The target is a transposase IS200-like domain-containing protein from Bacteroidota, and the sequence used here may represent a single domain of it. The site is largely helical and is formed by two stretches of the chain, with aromatic and aliphatic side chains lying among charged and polar ones. The binder is an antibody Fv.

Target sequence: MFITCNSLQNGRNFTATIHQWKQCLTDNRCKDIIIECLQSMVHNKQLELNAFAIMNNHVHIIWQPLGVYPPAQIHSFFTNFTGKQIKNILALHQPTLLEELRFKNLNRVYQIWK

Starting Fv: VH: QVQLKESGPGLVAPSQSLSITCTVSGFSLSFLSVNWVRQPPGKGLEWLGMIRRSGDTGYNSALKSRLSISKDNSKSQVFLKMNSLHTDDTARYYCARSRLNSNDYWGQGTTLTVSS VL: DIQMTQSPASLSASVGETVTITCRASGNINNVLAWYQQKQGKSPQLLVYYADYLADGVPSRFSGSGSGTQYSLKINSLQPEDFGSYYCQHGDYYPSTFGGGTKLEIK

The predicted pose of the binder on its target:
């Protein structure tokens, strides 16, 4: 799914990939979390959104972080927020897939984004 | 302009059922979630449940057996139903828009009194 | 389910003072925490989302902080309009939980 929201001219490329390229985003609830996060970040003036595409194992986003927030903080917000929510969705609906993402030697610690 | 407005019966007898309608404008229920929150007189806020854009629902585990949340996207309405009312259910009931798991716009609330 | 323990339950302060309200979660909530202000007879208003981001239109004298299980709302240089009740809230996909509230009163 590819959506163009604004001109691409001043956008910065951002790509996030699911750990081990697992197909964690096949469930539309996971895609909805990503869309809701992006919509909210635009509404809260954290960024302007130029375009995005959500694949089953990664996302491509072209965005412009707004100057009140450093770009690294915007990246961290997106990955931390969506990662937590996707983990919760997988725990309820695809627990076997979630278990494939567990850190060895750490109970209940999962890596969603690479 | 985002608005939410609750409409309910005001006064209900114990053991009866509650039905409250939240009418929204300025956003689409196809894109954003709605929470229900209540506040007994002089007390704190209590989350009741939510309905997400997808139609998925979640409920307060202590109240889950008595609650039902649904919506009609085309009418911009969210519905809260609660069965088997007690006097302890007397409260102001709010609907609120959810964004990033936070309630950024709230209705004015509607008061429910459960009394004989 | 995550429980939120908010403290203090009530607080008296003078205009111009700085106050801090805290919430402790029963488990790690990864900064998914909001703060609300509720003035007497009014609906709650969002102050802070995701632990430390100010909602649109909120004065910069408000700030949120914390991580893991411990979170705080700080109000610098209290103004007369800041008195009222304050609530924290955690909610991920579901369920959601509010703290017990803090009543901030003028001294």
């Amino acid at each position: 799914m590819f959506i163009t929201c604004n001109s691409l001219q001043n956008g910065r490329n951002f790509t996030a990939t699911i750990h081990q390229w697992k197909q964690c985003l096949t469930d539309n609830r996971c895609k909805d979390i990503i869309i809701e996060c992006l919509q909210s970040m635009v509404h809260n003036k954290q960024l302007e959104l130029n375009a995005f595409a959500i694949m089953n194992n990664h996302v491509h986003i072209i965005w412009q972080p707004l100057g009140v927030y450093p770009p690294a903080q915007i990246h961290s917000f997106f990955t931390n927020f969506t990662g937590k929510q996707i983990k919760n969705i997988l725990a309820l609906h695809q627990p076997t897939l979630l278990e494939e993402l567990r850190f060895k030697n750490l109970n209940r610690v999962y890596q969603i984004w690479k | 302009q985002v608005q939410l407005k609750e409409s309910g019966p005001g006064l209900v007898a114990p053991s009866q059922s509650l039905s409250i309608t939240c009418t929204v404008s300025g956003f689409s229920l196809s894109f954003l979630s709605v929470n229900w929150v209540r506040q007994p007189p002089g007390k704190g806020l209590e989350w009741l449940g939510m309905i997400r854009r997808s139609g998925d629902t979640g409920y307060n585990s202590a109240l889950k057996s008595r609650l039902s949340i649904s919506k009609d996207n085309s009418k911009s309405q969210v519905f809260l139903k609660m069965n088997s009312l007690h006097t302890d259910d007397t409260a102001r009931y709010y609907c609120a828009r959810s964004r990033l798991n936070s309630n950024d716009y709230w209705g004015q609330g509607t008061t429910l009194t459960v009394s004989s | 389910d995550i429980q939120m323990t908010q403290s203090p339950a009530s607080l008296s302060a003078s205009v111009g003072e700085t106050v801090t309200i805290t919430c402790r979660a029963s488990g790690n909530i990864n900064n998914v925490l909001a703060w609300y202000q509720q003035k007497q007879g009014k609906s709650p208003q969002l102050l802070v989302y995701y632990a430390d981001y100010l909602a649109d239109g909120v004065p910069s004298r408000f700030s949120g902080s914390g991580s893991g299980t411990q979170y705080s709302l700080k109000i610098n240089s209290l103004q007369p309009e800041d008195f009222g009740s304050y609530y924290c809230q955690h909610g991920d996909y579901y369920p959601s939980t509010f703290g017990g509230g803090t009543k901030l009163e003028i001294k």

Binder residues carry the prefix H: for the heavy chain or L: for the light chain, and target residues have no prefix. Numbering runs sequentially along each chain and follows no antibody scheme. Every statement about binding comes from a predicted score for the interface, and the structures too are computed, not measured.

In the starting model, CDR-H3 and CDR-L2 meet F77 and F81. CDR-H2 pairs H:R52 with E36 and H:R53 with D32, while CDR-L1 and CDR-L3 reach the helix bearing K84, Q85 and I89. Each variant is made from the running best, initially this design, and is compared with it.

H:L100I + H:N101F + L:N30D comes out ahead in the prediction and becomes the running best. In CDR-H3, H:I100 keeps the leucine's contacts with S40, F77 and F81 but gives up C37. H:F101 extends from F81, which the asparagine already touched, to I33 and Q85. In CDR-L1, L:D30 adds a salt bridge to the existing contact with K84, while elsewhere H:R53 loses its packing against D32. Wider nonpolar coverage and a new charge pair are both plausible gains, but their shares cannot be separated.

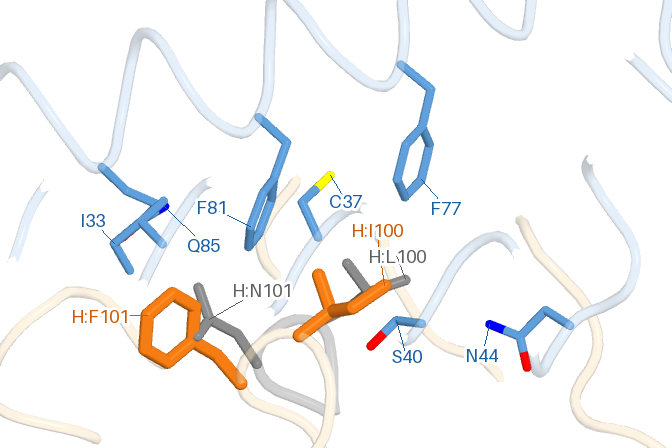
H:L100I and H:N101F beside I33, C37, S40, F77, F81 and Q85, with old side chains in gray, new ones in orange and target residues in blue. These views use one predicted model apiece and draw its polar contacts as dashes; a bond that most other predictions lack is treated as absent in the text.

L:Y93F is far inferior by the score, and no reliable binding pose emerges. In the running best, this CDR-L3 tyrosine lies against R29 and I89 and hydrogen-bonds to Q85 through its backbone. Phenylalanine could in principle do all of this, so those contacts do not explain the loss. Since only the hydroxyl is removed, the result suggests that it matters to the pose or to the loop's shape.

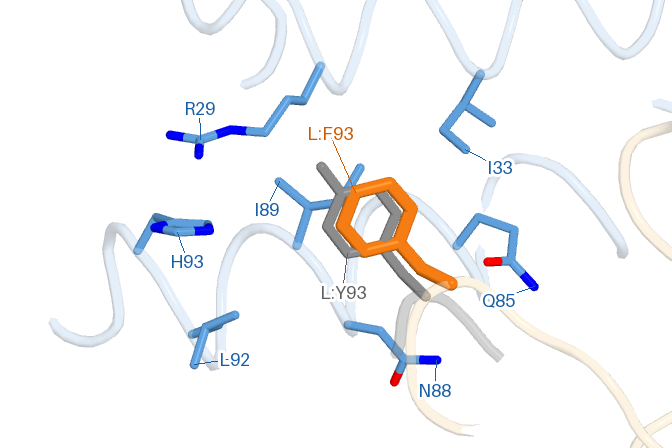
L:Y93F with R29, I33, Q85, N88, I89, L92 and H93.

With H:F31L + H:F101L, the design comes out ahead in the prediction, and both changes are carried forward. H:31, in CDR-H1, only grazes Q39 with either side chain. H:L101 retains F81 and Q85 but no longer reaches I33. The gain has no evident source in the contacts, though it shows that a design can advance without an aromatic ring at H:101.

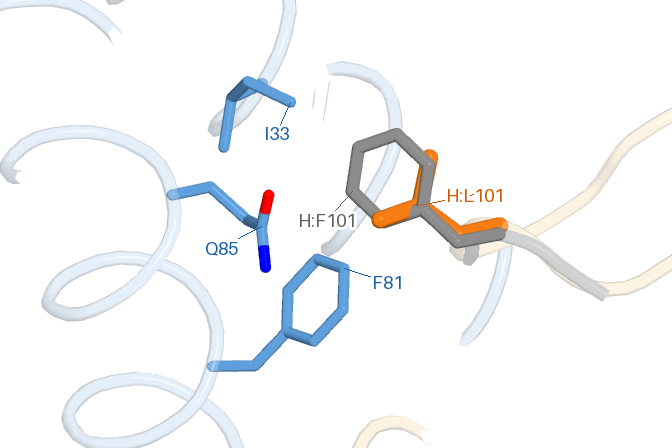
H:F101L with I33, F81 and Q85.

H:I100P + L:Y49S + L:Y93T falls far behind in the prediction and yields no dependable pose. In the running best, H:I100 packs against S40, F77 and F81 and makes a backbone hydrogen bond to S40. The framework residue L:Y49 hydrogen-bonds to N44 and Q46, and L:Y93 covers R29, I33 and I89. Proline restricts the backbone and has no amide hydrogen, while serine and threonine lack a tyrosine's reach. Any of the three could be responsible.

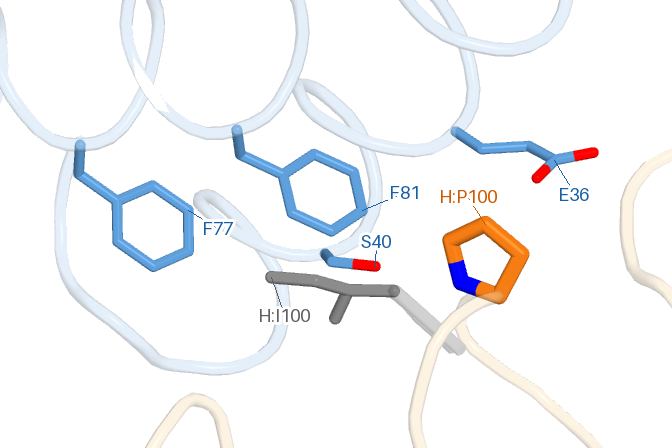
H:I100P with E36, S40, F77 and F81, shown with the variant laid onto the earlier design's pose.

H:I100M is about level by the score, so isoleucine stays. Methionine keeps the packing against S40, F77 and F81 and adds C37. The backbone hydrogen bond moves from S40 to E36, and L:V32 loses contact with F81. This hydrophobic patch appears to accept more than one side-chain shape, and reaching C37 brings no net gain here.

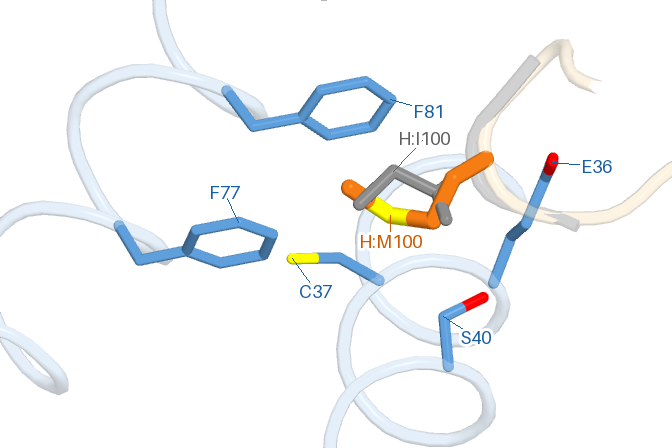
H:I100M with E36, C37, S40, F77 and F81.

The single change H:S54Y comes out behind in the prediction. The CDR-H2 serine scarcely meets D32, whereas the tyrosine packs against it. H:R52 also gains a salt bridge to D32, and H:R53 gains packing there. The added contacts do not account for the decline. One possibility is that a bulky ring beside a carboxylate displaces water without compensating for it.

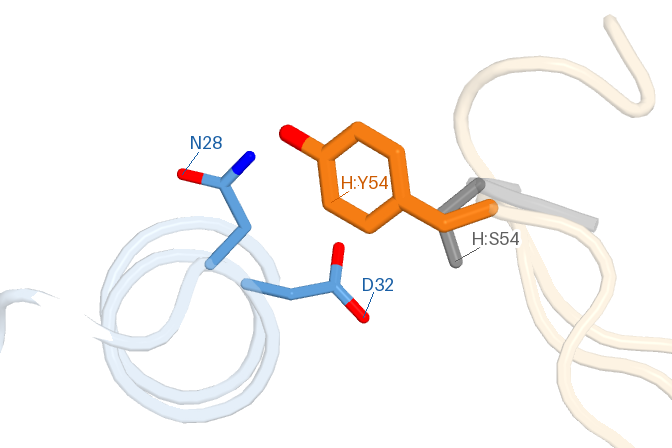
H:S54Y with N28 and D32.

H:L31F + L:D30N, which restores two starting residues, proves far inferior by the score and leaves the pose uncertain. H:L31 has only a marginal contact with Q39, but L:D30 forms a salt bridge with K84 that a neutral amide cannot. Loss of that charge pair is the more obvious explanation, although the return of a ring to H:31 may contribute.

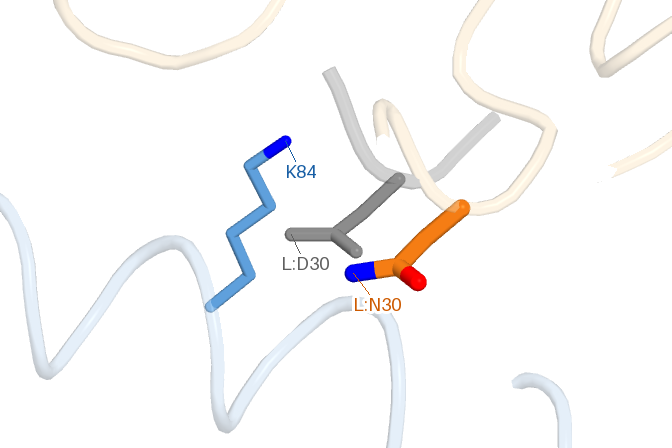
L:D30N with K84.

For H:R52H + H:S54N + H:D104R, the prediction puts the variant far behind. H:R52 is only just in touch with E36 in the running best, and the histidine merely brushes D32 and E36. H:N54 is likewise marginal, near R29 and D32. In CDR-H3, H:R104 packs against H43, which the aspartate hardly reached, and elsewhere H:R53 gains packing against D32. Meanwhile H:I100 loses F77 and H:L101 loses Q85. The new peripheral contacts seem to come at the expense of the fit of CDR-H3 at the center.

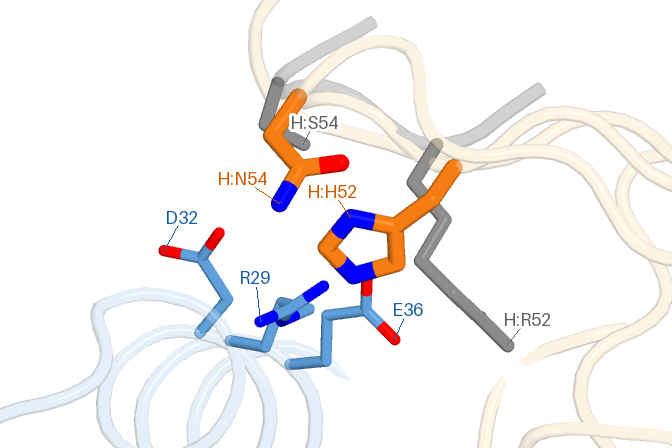
H:R52H and H:S54N with R29, D32 and E36.

H:L101Y is superior by the score and becomes the running best. Tyrosine preserves the leucine's packing against F81 and Q85 and adds a hydrogen bond to Q85, although L:Y93 loses its contact with R29. As a lone change, it can be credited with the gain. The likely reason is that its ring suits the nonpolar F81 while its hydroxyl offers a partner to the neighboring amide.

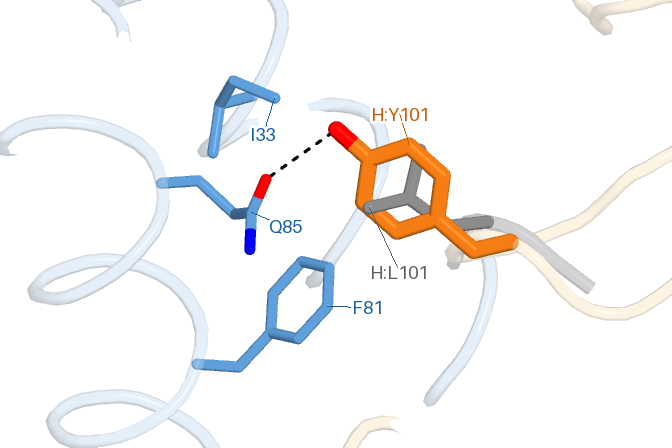
H:L101Y with I33, F81 and Q85.

H:L32I + H:S98G lands far behind in the prediction. Neither position, in CDR-H1 and CDR-H3 respectively, makes a persistent contact with the target before or after the change, so the cause is probably indirect. A beta-branched side chain may alter packing within the antibody, and glycine may loosen the loop that presents H:100 and H:101.

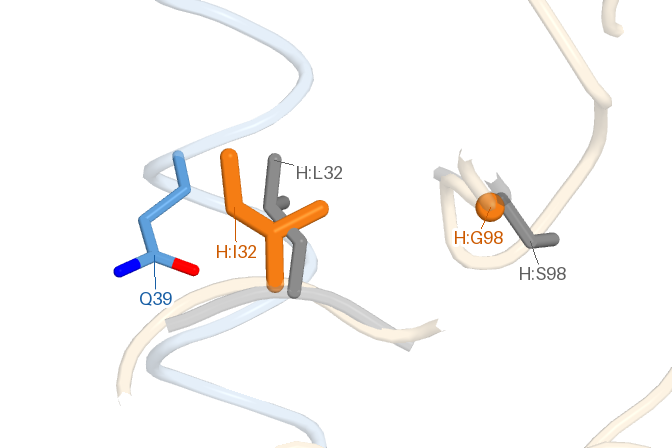
H:L32I and H:S98G with Q39.

L:D56R + L:Y93L is far inferior by the score, and the model settles on no convincing pose. L:D56, in CDR-L2, has no lasting contact with the target, whereas L:Y93 now lies against I89 and L92 and keeps its backbone hydrogen bond to Q85. Leucine retains hydrophobic character but lacks both ring and hydroxyl. The result fits the earlier sensitivity of L:93, though the charge reversal may also play a part.

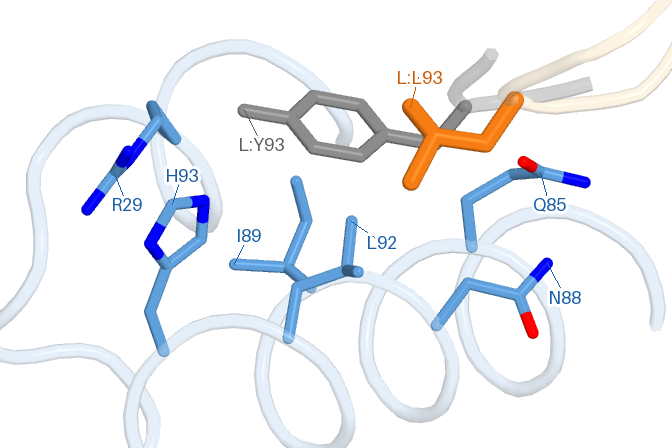
L:Y93L with R29, Q85, N88, I89, L92 and H93.

The pair L:D30P + L:Y93F also comes out far behind in the prediction, without a trustworthy pose. Proline removes the charge that pairs with K84 and constrains CDR-L1. Phenylalanine removes the hydroxyl from the ring that rests on I89 and L92. Because L:Y93F was already very costly alone, this variant says little about the proline itself.

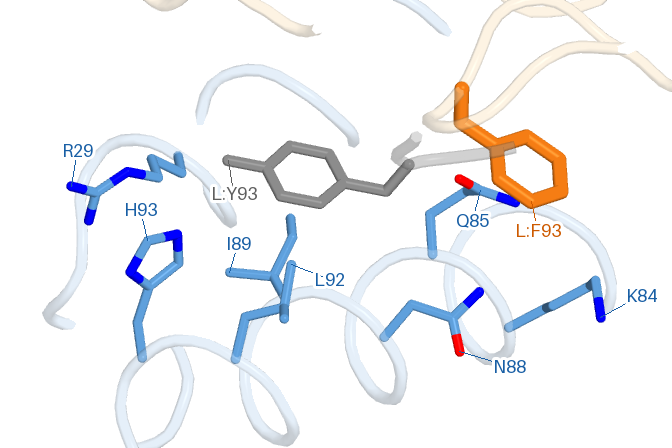
L:Y93F with R29, K84, Q85, N88, I89, L92 and H93, shown with the variant laid onto the earlier design's pose.

By the score, H:I100T + L:Y49H + L:Y50N is far inferior, and it has no well-defined pose. H:I100 and the CDR-L2 residue L:Y50 both cover F77 and F81 in the running best, while L:Y49 packs against N44 and hydrogen-bonds to it. All three replacements are smaller and more polar. Together they probably leave the two phenylalanines without an adequate nonpolar partner.

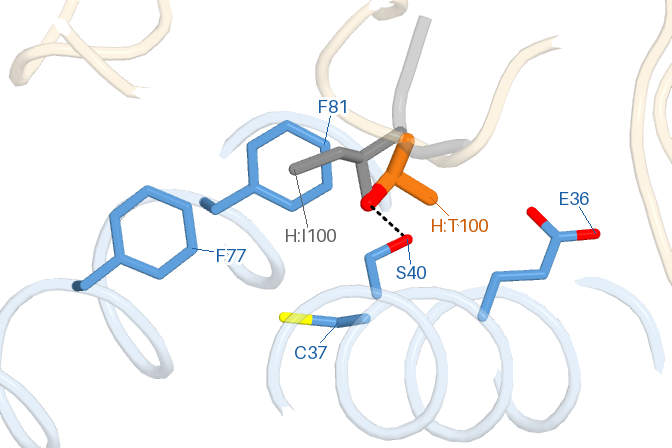
H:I100T with E36, C37, S40, F77 and F81.

H:R53Q + L:Y53F + L:D56N comes out behind in the prediction. H:Q53 loses the arginine's salt bridge and packing at D32. In CDR-L2, L:F53 still packs against Q46, Y69 and F77, but its contact with Q73 is no longer a hydrogen bond. New hydrogen bonds link L:N56 to the H43 backbone, L:Y49 to Q46 and the L:L54 backbone to Y69, and L:Y93 trades L92 for I33. These additions apparently fail to repay the lost polar pairings, whose separate costs are unknown.

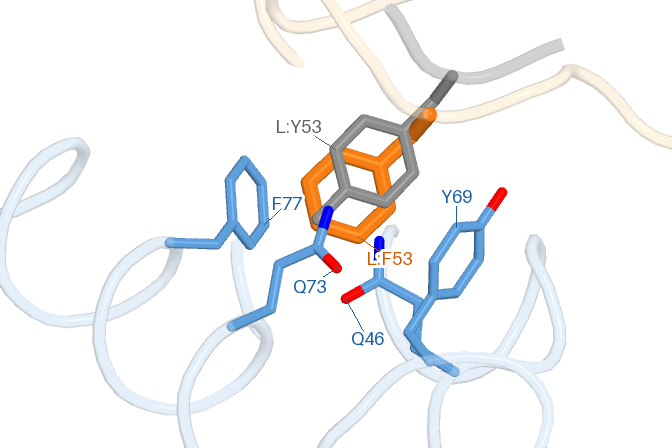
L:Y53F with Q46, Y69, Q73 and F77.

H:I100L + L:Y49W is superior by the score and is adopted. Leucine, the starting residue at H:100, regains C37 while holding S40, F77 and F81. L:W49 gives up the tyrosine's hydrogen bond to N44 but still packs there, and its larger ring reaches F77. Elsewhere, H:L31 gains a backbone hydrogen bond to Q39, H:D56 meets R29, and H:R99 loses S40. Methionine also reached C37 without benefit, which hints that the added coverage of F77 matters, but neither change is tested alone.

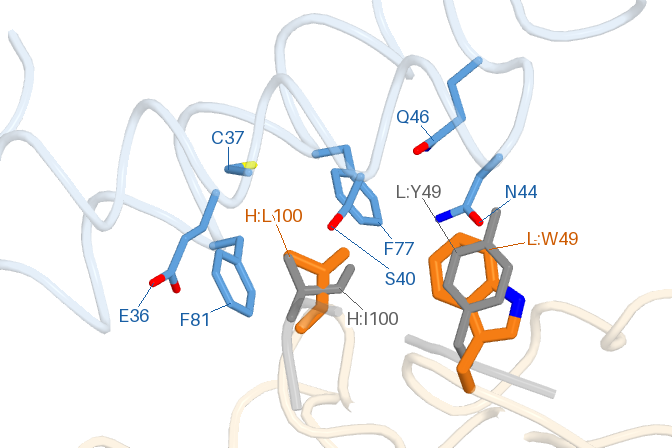
H:I100L and L:Y49W with E36, C37, S40, N44, Q46, F77 and F81.

This variant is the best design overall. It comes out far ahead of the start in the prediction, and its interface is modelled with confidence. Its net changes are H:F31L + H:N101Y + L:N30D + L:Y49W.

Final Fv: VH: QVQLKESGPGLVAPSQSLSITCTVSGFSLSLLSVNWVRQPPGKGLEWLGMIRRSGDTGYNSALKSRLSISKDNSKSQVFLKMNSLHTDDTARYYCARSRLYSNDYWGQGTTLTVSS VL: DIQMTQSPASLSASVGETVTITCRASGNIDNVLAWYQQKQGKSPQLLVWYADYLADGVPSRFSGSGSGTQYSLKINSLQPEDFGSYYCQHGDYYPSTFGGGTKLEIK

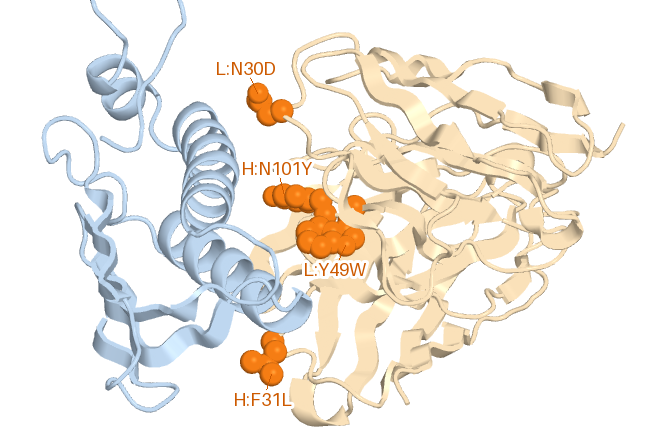
The whole final complex, with the target in pale blue, the binder in pale orange and the side chains that differ from the start as orange spheres.

Against this target, the predictions favor broad nonpolar coverage of F77 and F81. The best design supplies it with leucine at H:100, which also reaches C37 and S40, and with aromatic rings at L:49, L:50 and L:53, supported by L:V32. Where this patch borders polar residues, tyrosine serves both purposes: H:Y101 hydrogen-bonds to Q85, and L:Y53 to Q73. Tyrosine is also favored at L:93, where every variant that replaces it falls far behind. In the final model it packs against N88, I89, L92 and H93 and hydrogen-bonds to Q85 and H93, with L:D92 bonding to Q85 and N88 beside it.

Around the rim, the predictions favor complementary charges, with aspartate at L:30 for K84 and arginines at H:52 and H:53 for E36 and D32. They disfavor a bulky ring at H:54 and combinations that put small or polar residues over the central phenylalanines. They also argue for caution at H:32 and H:98, which seem to matter without touching the target, and against trading central packing or established polar pairs for extra contacts at the edge.